Q: What chemical problem does this site pose?

A: The target, 6,7-dimethyl-8-ribityllumazine synthase from Bacteroidota, mixes greasy side chains with charges of both signs across helix, strand and loop. A binder has to cover the nonpolar surface while accommodating the polar groups beside it. All structures here are computed, and every change in binding is a prediction that no measurement has confirmed.

Q: The target sequence is MSSADQNLTSAVSVEIPDVDQFHFTVLVAKWNREITAQLEKACIDRLVASGARLRNIRIHYVPGAWELISATSMALDITTTNAVICIGCVIRGETPHFDYICQGVTNGLAAICARQNIPVIYGVLTVDSKQQALDRCGGKYGNKGDEAALTALEMMALGNALSEEL

The starting design, a 76-residue minibinder, is RSEEEIREIFRRAYEEAKEEIESGRYEPEGPIVIQVLDENNDMLAYIQFPAKGKTPKELIEEAREKVEEALEEYLQ

Here is the predicted structure of the unmutated complex.
């Protein structure tokens, strides 16, 4: 049985056939780069540890979290990919700009998810402080980028399972 | 693809990283990231190391070392 039943925070032992044939598009917001680079690394490391080939992973950078919406749409329309993983970090500032950006990104990506079948993974930190972000990119609460990669793999496994029921 | 072609791909990735470091086109608080891409933009290696607290000279030397390590691992 899978070691996931032990609630470990280590590598997930989900067996997904032919992961080495899957193509991943990883879109990374540059804003808060100290944070997003750590999310990015953990995401890449997890995909590779799970059997993905580096040659099948494409990493692209966008200025901030808002641009993840357009970049996801472009990646789905222009390229062939089995998953899109969005990585970003939005830290609350003095103005309500934070709330508008977070709601906009979330709603925009959700709308894209609803109108197509390729998994779009929300690996965006929305936090009240830089320390909260640090805690979630390799600190005491794990790494959101690693979790995003695992989620992508689980959604691809779901797609495979649904396809095999016919 | 010959070993010679692979070595050239890695050498160019190092030269690009060096130029970015020398020109200041990197985030001093974040890591240096080097994607070793072939002519089709396929990634042959992914390298990341901390930039914080290091001089441009130290970063360039570390980039050289890390790219050499990745090349050796890739050819293995």
């Amino acid at each position: 049985m899978s070691s996931a039943d032990q609630n470990l925070t280590s590598a997930v032992s989900v067996e997904i056939p032919d992961v080495d044939q899957f193509h991943f598009t990883v879109l990374v917001a540059k804003w808060n780069r100290e944070i997003t680079a750590q999310l990015e690394k953990a995401c890449i490391d997890r995909l590779v540890a799970s059997g993905a080939r580096l040659r099948n992973i494409r990493i692209h950078y966008v200025p901030g979290a808002w641009e993840l919406i357009s970049a996801t749409s472009m990646a789905l329309d222009i390229t062939t990919t089995n998953a899109v993983i969005c990585i970003g970090c939005v830290i609350r500032g003095e103005t309500p700009h934070f709330d508008y950006i977070c709601q906009g990104v979330t709603n925009g990506l959700a709308a894209i998810c609803a109108r197509q079948n390729i998994p779009v993974i929300y690996g965006v930190l929305t936090v009240d402080s830089k320390q909260q972000a640090l805690d979630r990119c390799g600190g005491k609460y794990g790494n959101k980028g690693d979790e995003a990669a695992l989620t992508a793999l689980e959604m691809m496994a779901l797609g495979n399972a649904l396809s095999e029921e016919l | 693809r010959s070993e010679e072609e692979i070595r050239e791909i890695f050498r160019r990735a190092y030269e690009e990283a060096k130029e970015e470091i020398e020109s200041g086109r990197y985030e001093p608080e974040g890591p240096i990231v080097i994607q070793v891409l072939d002519e089709n933009n396929d990634m042959l290696a992914y390298i990341q190391f901390p930039a914080k607290g290091k001089t441009p000279k130290e970063l360039i030397e570390e980039a050289r070392e890390k790219v050499e390590e990745a090349l050796e691992e890739y050819l293995q």

Does Ala45→Ile, in the binder's second strand, reduce affinity?

A: Yes, predicted affinity decreases. Either side chain only grazes the target's Leu54, while the binder's neighbouring Tyr46 loses contact with the target's Ile44. The added bulk may disturb that neighbour.

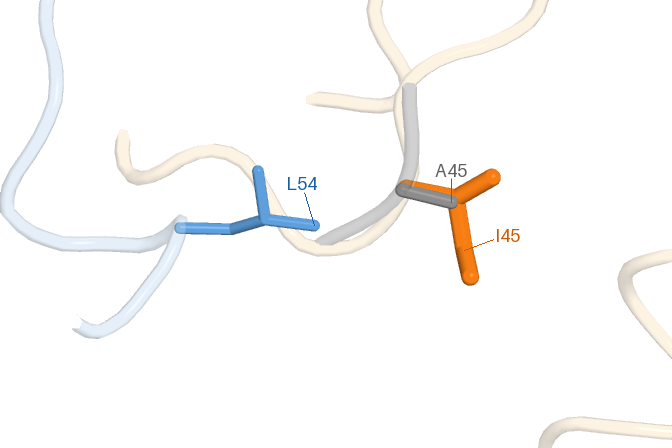
Ala45→Ile near the target's Leu54, with the old side chain gray, the new one orange and target residues blue. The close-ups each come from a single predicted structure, whose polar contacts are dashed; the discussion ignores those that don't recur across predictions.

Q: Categorise Pro31→Ala, in the first strand: affinity-enhancing, affinity-reducing or affinity-neutral.

A: Affinity-enhancing in the prediction, and it is carried forward as the best design so far. Proline rests against the target's Ala37. Alanine hardly reaches it, but the binder's Gln48 gains contact there. Removing the rigid ring may let the strands settle closer.

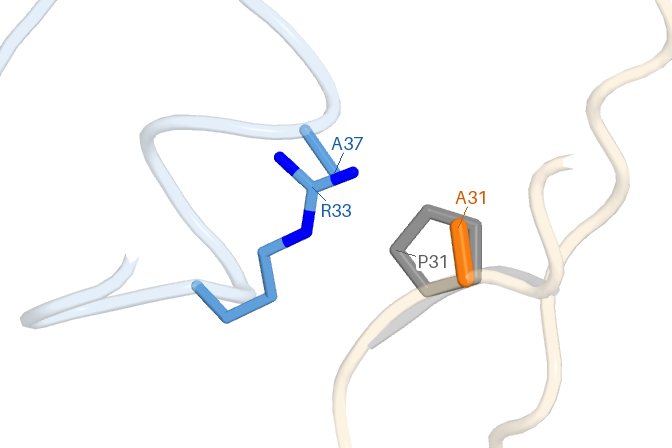
Pro31→Ala with the target's Arg33 and Ala37.

Q: If we make Met43→Phe, in a binder loop, do we lose affinity?

A: Yes, predicted affinity falls sharply. Methionine lies against the target's Leu54, Ile57 and Ile59, and its backbone hydrogen-bonds to that of the target's Arg55. Phenylalanine keeps the nonpolar contacts but loses the bond, and the binder's Gln35 leaves Ile59. The rigid ring probably displaces the loop.

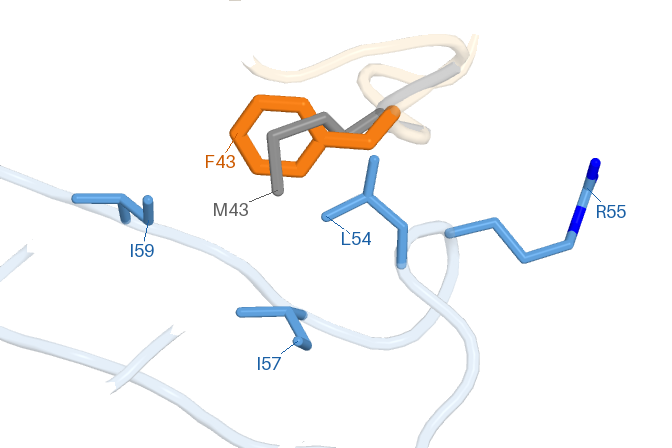
Met43→Phe with the target's Leu54, Arg55, Ile57 and Ile59.

Q: Does Tyr46→Leu, in the second strand, reduce affinity?

A: Yes, modelled affinity drops a long way. Tyrosine hydrogen-bonds to the target's Glu40 and lies against that residue, Lys41, Ile44 and Ile59. Leucine keeps only the isoleucines, and the binder's Gln35 loses Ile59. Greasiness alone appears insufficient.

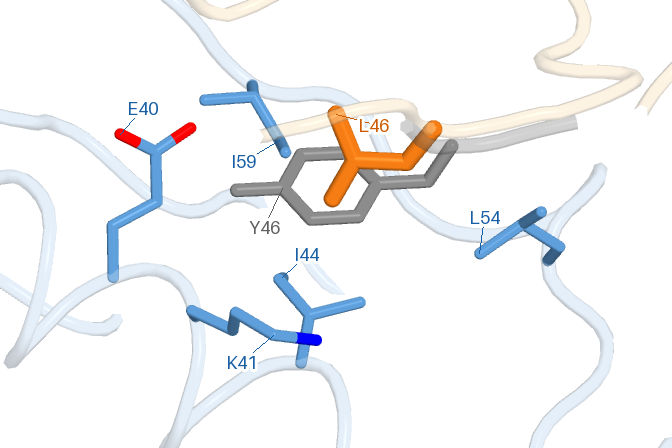
Tyr46→Leu with the target's Glu40, Lys41, Ile44 and Ile59.

Q: How would you categorise Met43→Gln?

A: Affinity-reducing, by prediction. Glutamine keeps the target's Leu54 and the backbone bond to Arg55, and adds a hydrogen bond to Ile57's backbone. However, it gives up nonpolar contact with Ile57 and Ile59, which the new bond apparently cannot repay.

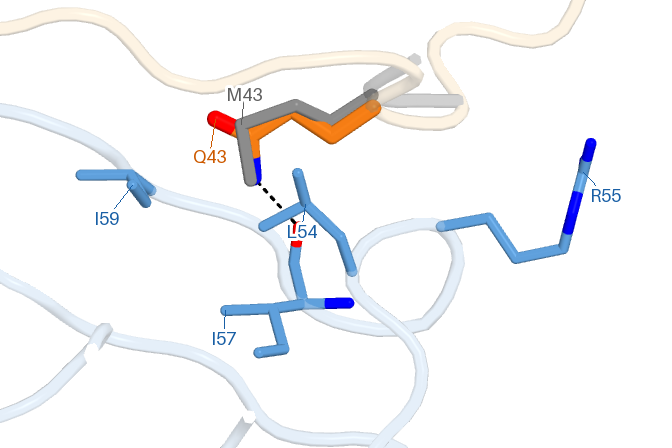
Met43→Gln with the target's Leu54, Arg55, Ile57 and Ile59.

Q: If we make Glu27→Arg, in a binder loop, do we lose affinity?

A: Yes, computed affinity falls. Both side chains lie against the target's Arg33, so the contacts do not explain it. Placing a positive charge beside another is a plausible cost.

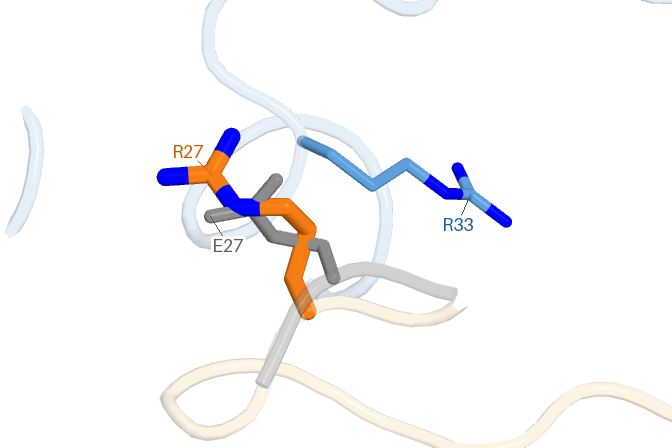
Glu27→Arg beside the target's Arg33.

Q: Does Tyr46→Asn reduce affinity?

A: Yes, predicted affinity decreases greatly. The variant cannot be placed reliably on the target, so its contacts are unknown. A short, polar asparagine presumably cannot span the target's Glu40, Ile44 and Ile59 as tyrosine does.

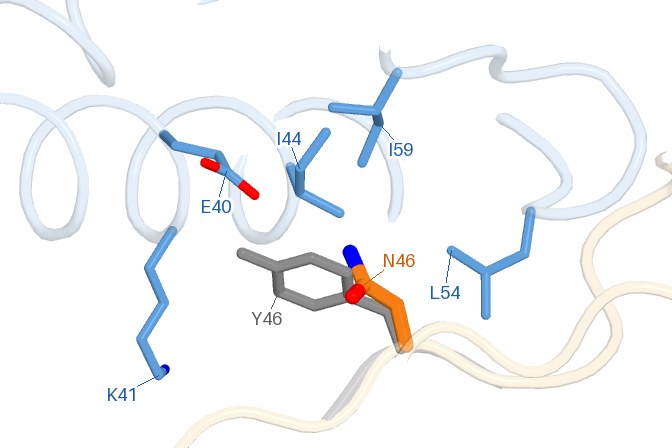
Tyr46→Asn laid onto the earlier design's pose, with the target's Glu40, Lys41, Ile44 and Ile59.

Q: Which category does Met43→Tyr fall into?

A: Strongly affinity-reducing in the model. Tyrosine retains the target's Leu54 and Ile57 but loses Ile59 and the backbone bond to Arg55. The binder's Gln35 and Tyr46 also lose the target's Ile59 and Lys41, respectively. As with phenylalanine, a ring seems to fit poorly here.

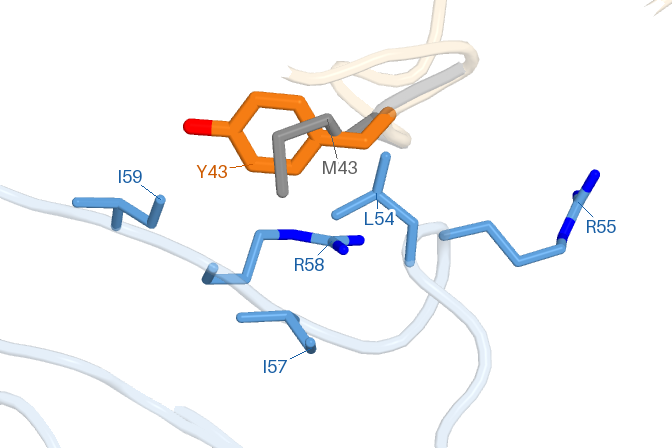
Met43→Tyr with the target's Leu54, Arg55, Ile57 and Ile59.

Q: If we make Tyr74→Gln, in the binder's second helix, do we lose affinity?

A: No, predicted affinity is about the same. Neither residue makes lasting contact with the target, which probably explains the indifference. The mutation is not carried forward.

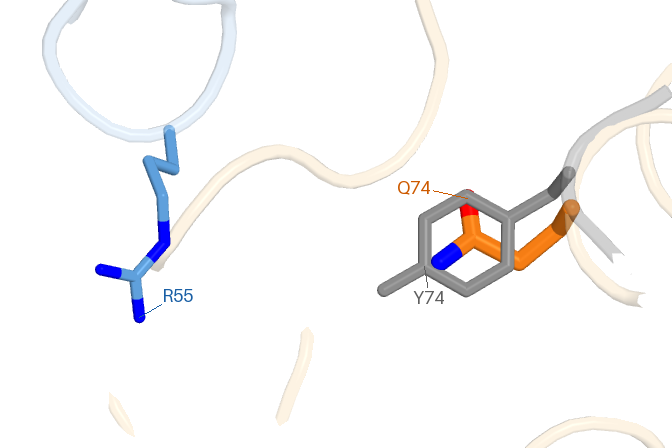
Tyr74→Gln with the target's Arg55.

Q: Does Gln48→Leu, in the second strand, reduce affinity?

A: No, modelled affinity seems steady. Leucine still touches the target's Ala37 and Lys41 but cannot make glutamine's hydrogen bond to Ala37's backbone, and the binder's Tyr46 loses Lys41. Meanwhile, the binder's Lys52 gains a salt bridge with the target's Glu34, though it also nears the positive Lys130. Gains and losses may cancel, and Gln48 stays.

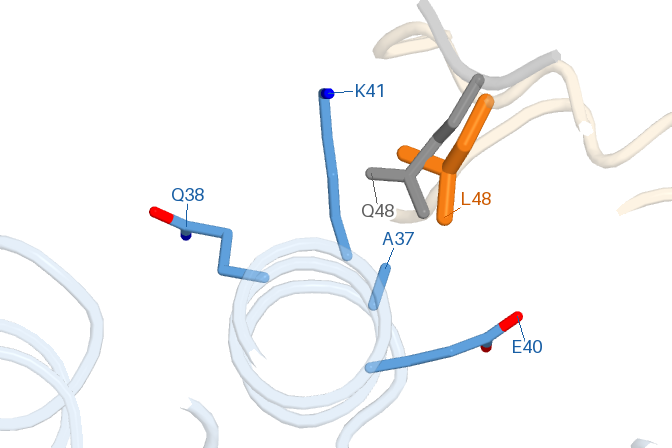
Gln48→Leu with the target's Ala37, Gln38, Glu40 and Lys41.

Q: Categorise Gln48→Asn.

A: Affinity-enhancing, as predicted against the best design so far, which it now replaces. The shorter amide lies less closely against the target's Ala37 but keeps the bond to its backbone and the contact with Lys41. The binder's Lys52 again pairs with the target's Glu34 near Lys130. Since leucine gained that bridge without improving, the benefit may come from having bridge and hydrogen bond together.

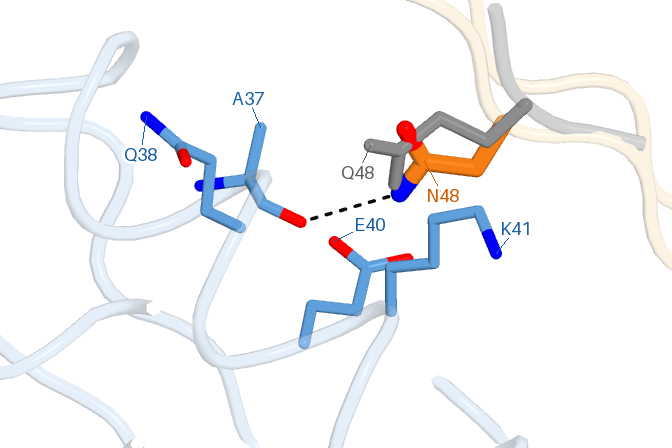
Gln48→Asn with the target's Ala37, Gln38, Glu40 and Lys41.

Q: If we make Gln35→Phe, in the first strand, do we lose affinity?

A: Yes, expected affinity falls. Phenylalanine keeps glutamine's contact with the target's Ile59 and also reaches Tyr61, but the binder's Met43 loses Ile57 and Ile59. The ring seems to crowd out a more useful neighbour.

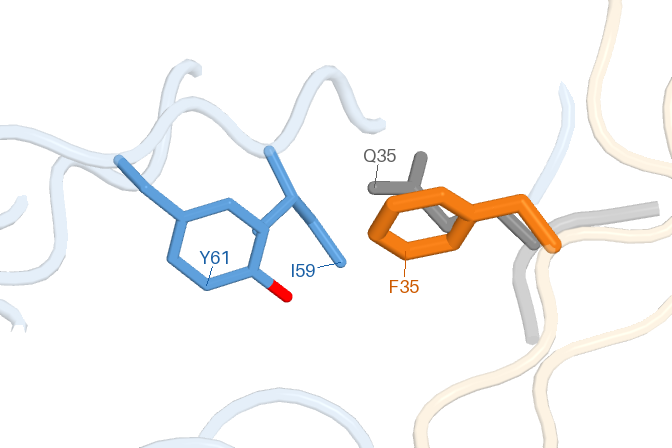
Gln35→Phe with the target's Ile59 and Tyr61.

Q: Does Ile60→Val, in the second helix, reduce affinity?

A: No, computed affinity seems steady. Neither side chain engages the target, and the binder appears to tolerate the slightly smaller one. Ile60 is retained.

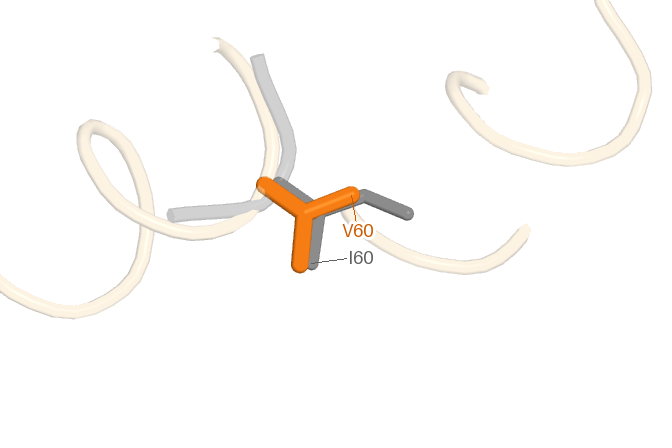
Ile60→Val, with no target residue close enough to be drawn.

Q: How would you categorise Tyr46→Trp?

A: Strongly affinity-reducing, by prediction. In the best design so far, tyrosine touches the target's Glu40, Ile44, Leu54 and Ile59. Tryptophan keeps these and adds Lys41, but the hydrogen bond to Glu40 disappears and the binder's Gln35 loses Ile59. More surface apparently cannot replace a well-placed hydroxyl.

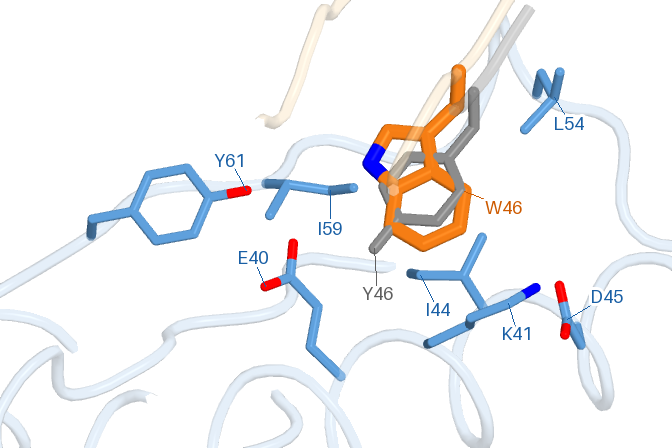
Tyr46→Trp with the target's Glu40, Lys41, Ile44, Leu54 and Ile59.

Q: If we make Tyr46→Arg, do we lose affinity?

A: Yes, predicted affinity falls steeply. Arginine forms a salt bridge with the target's Glu40 and touches Ile44, but abandons Leu54 and Ile59. Taken together, the variants suggest that this position needs both a polar partner for Glu40 and a ring over the nonpolar patch.

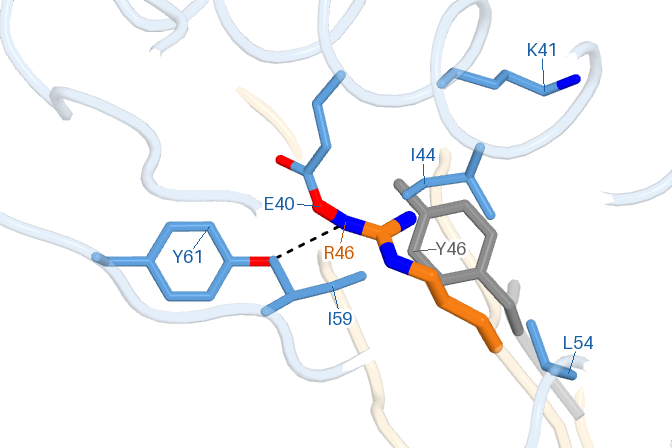
Tyr46→Arg with the target's Glu40, Ile44, Leu54 and Ile59.

Q: Does Glu29→Asn, in a binder loop, reduce affinity?

A: No, modelled affinity seems steady. Glutamate sits near the target's similarly charged Glu34, which asparagine only brushes. Any repulsion is probably weak, and the mutation is not kept.

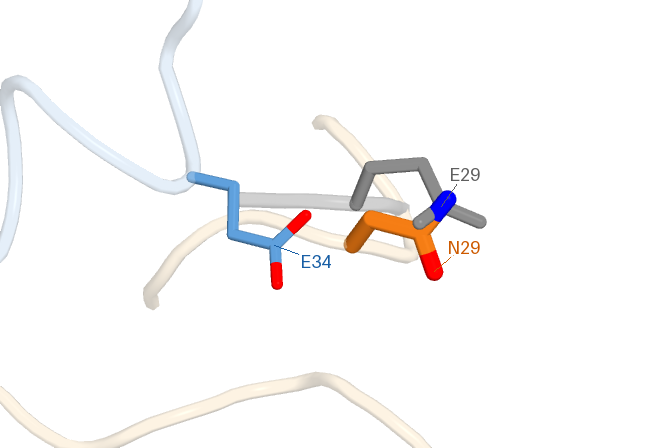
Glu29→Asn near the target's Glu34.

Q: Which category does Asn48→Asp fall into?

A: Strongly affinity-reducing in the prediction. Aspartate still touches the target's Lys41 but loses the bond to Ala37's backbone. Elsewhere, the binder's Glu29 comes against the target's Glu34, and its Lys52 moves away from Lys130. Aspartate has nearly asparagine's shape but cannot donate a hydrogen bond, and its charge may be unwelcome near a backbone carbonyl.

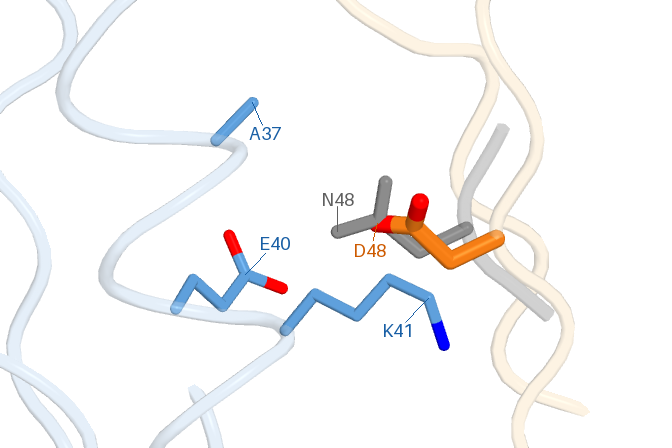
Asn48→Asp with the target's Ala37, Glu40 and Lys41.

Q: If we make Asn48→Met, do we lose affinity?

A: Yes, computed affinity falls, though less than with aspartate. Methionine keeps the target's Lys41 but has no donor for Ala37's backbone, again suggesting that this bond matters.

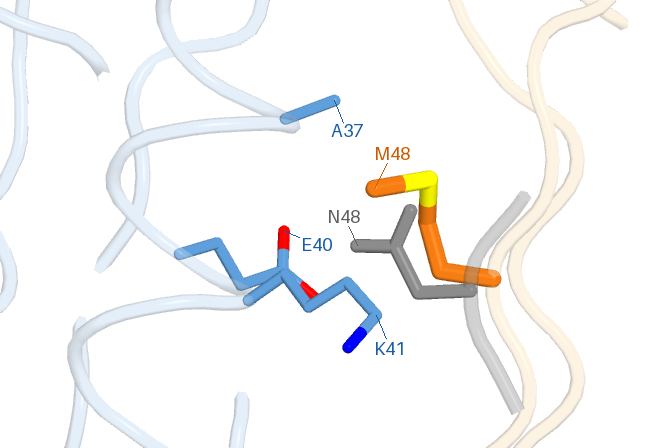
Asn48→Met with the target's Ala37, Glu40 and Lys41.

Q: Which design is best overall?

A: The one carrying Pro31→Ala and Gln48→Asn. It is predicted to bind far better than the start, with a confidently modelled interface. Its sequence is RSEEEIREIFRRAYEEAKEEIESGRYEPEGAIVIQVLDENNDMLAYINFPAKGKTPKELIEEAREKVEEALEEYLQ

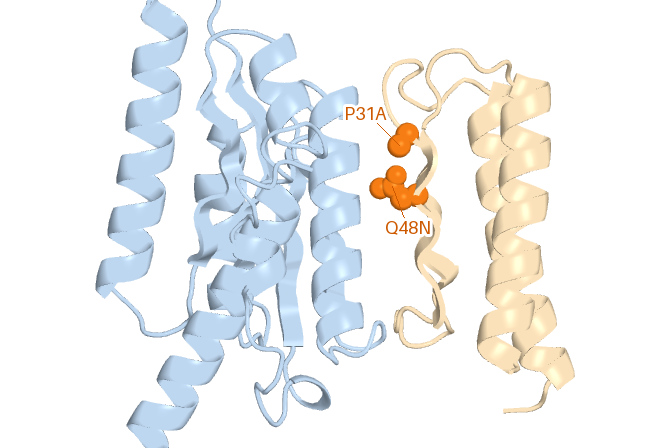
The final complex, with the target pale blue, the binder pale orange and the side chains that differ from the start as orange spheres.

Q: What does this target want from a binder?

A: The predictions favor an interface carried by binder positions 43, 46 and 48. Position 43 suits a flexible, nonpolar methionine that covers the target's Leu54, Ile57 and Ile59 while preserving the backbone bond to Arg55. Position 46 suits tyrosine, with its ring over the nonpolar patch and its hydroxyl available to the target's Glu40. Position 48 suits a short, neutral donor for the target's Ala37 backbone, helped by alanine rather than proline at binder position 31.

Around these, the model pairs the binder's Asp42 with the target's Arg55 and Arg58, and its Lys52 with Glu34, although no trial mutates either binder residue. The predictions argue against aromatic rings at binder positions 35 and 43, a polar side chain at 43, extra bulk at 45, arginine at 27, aspartate at 48, and every replacement tried for Tyr46.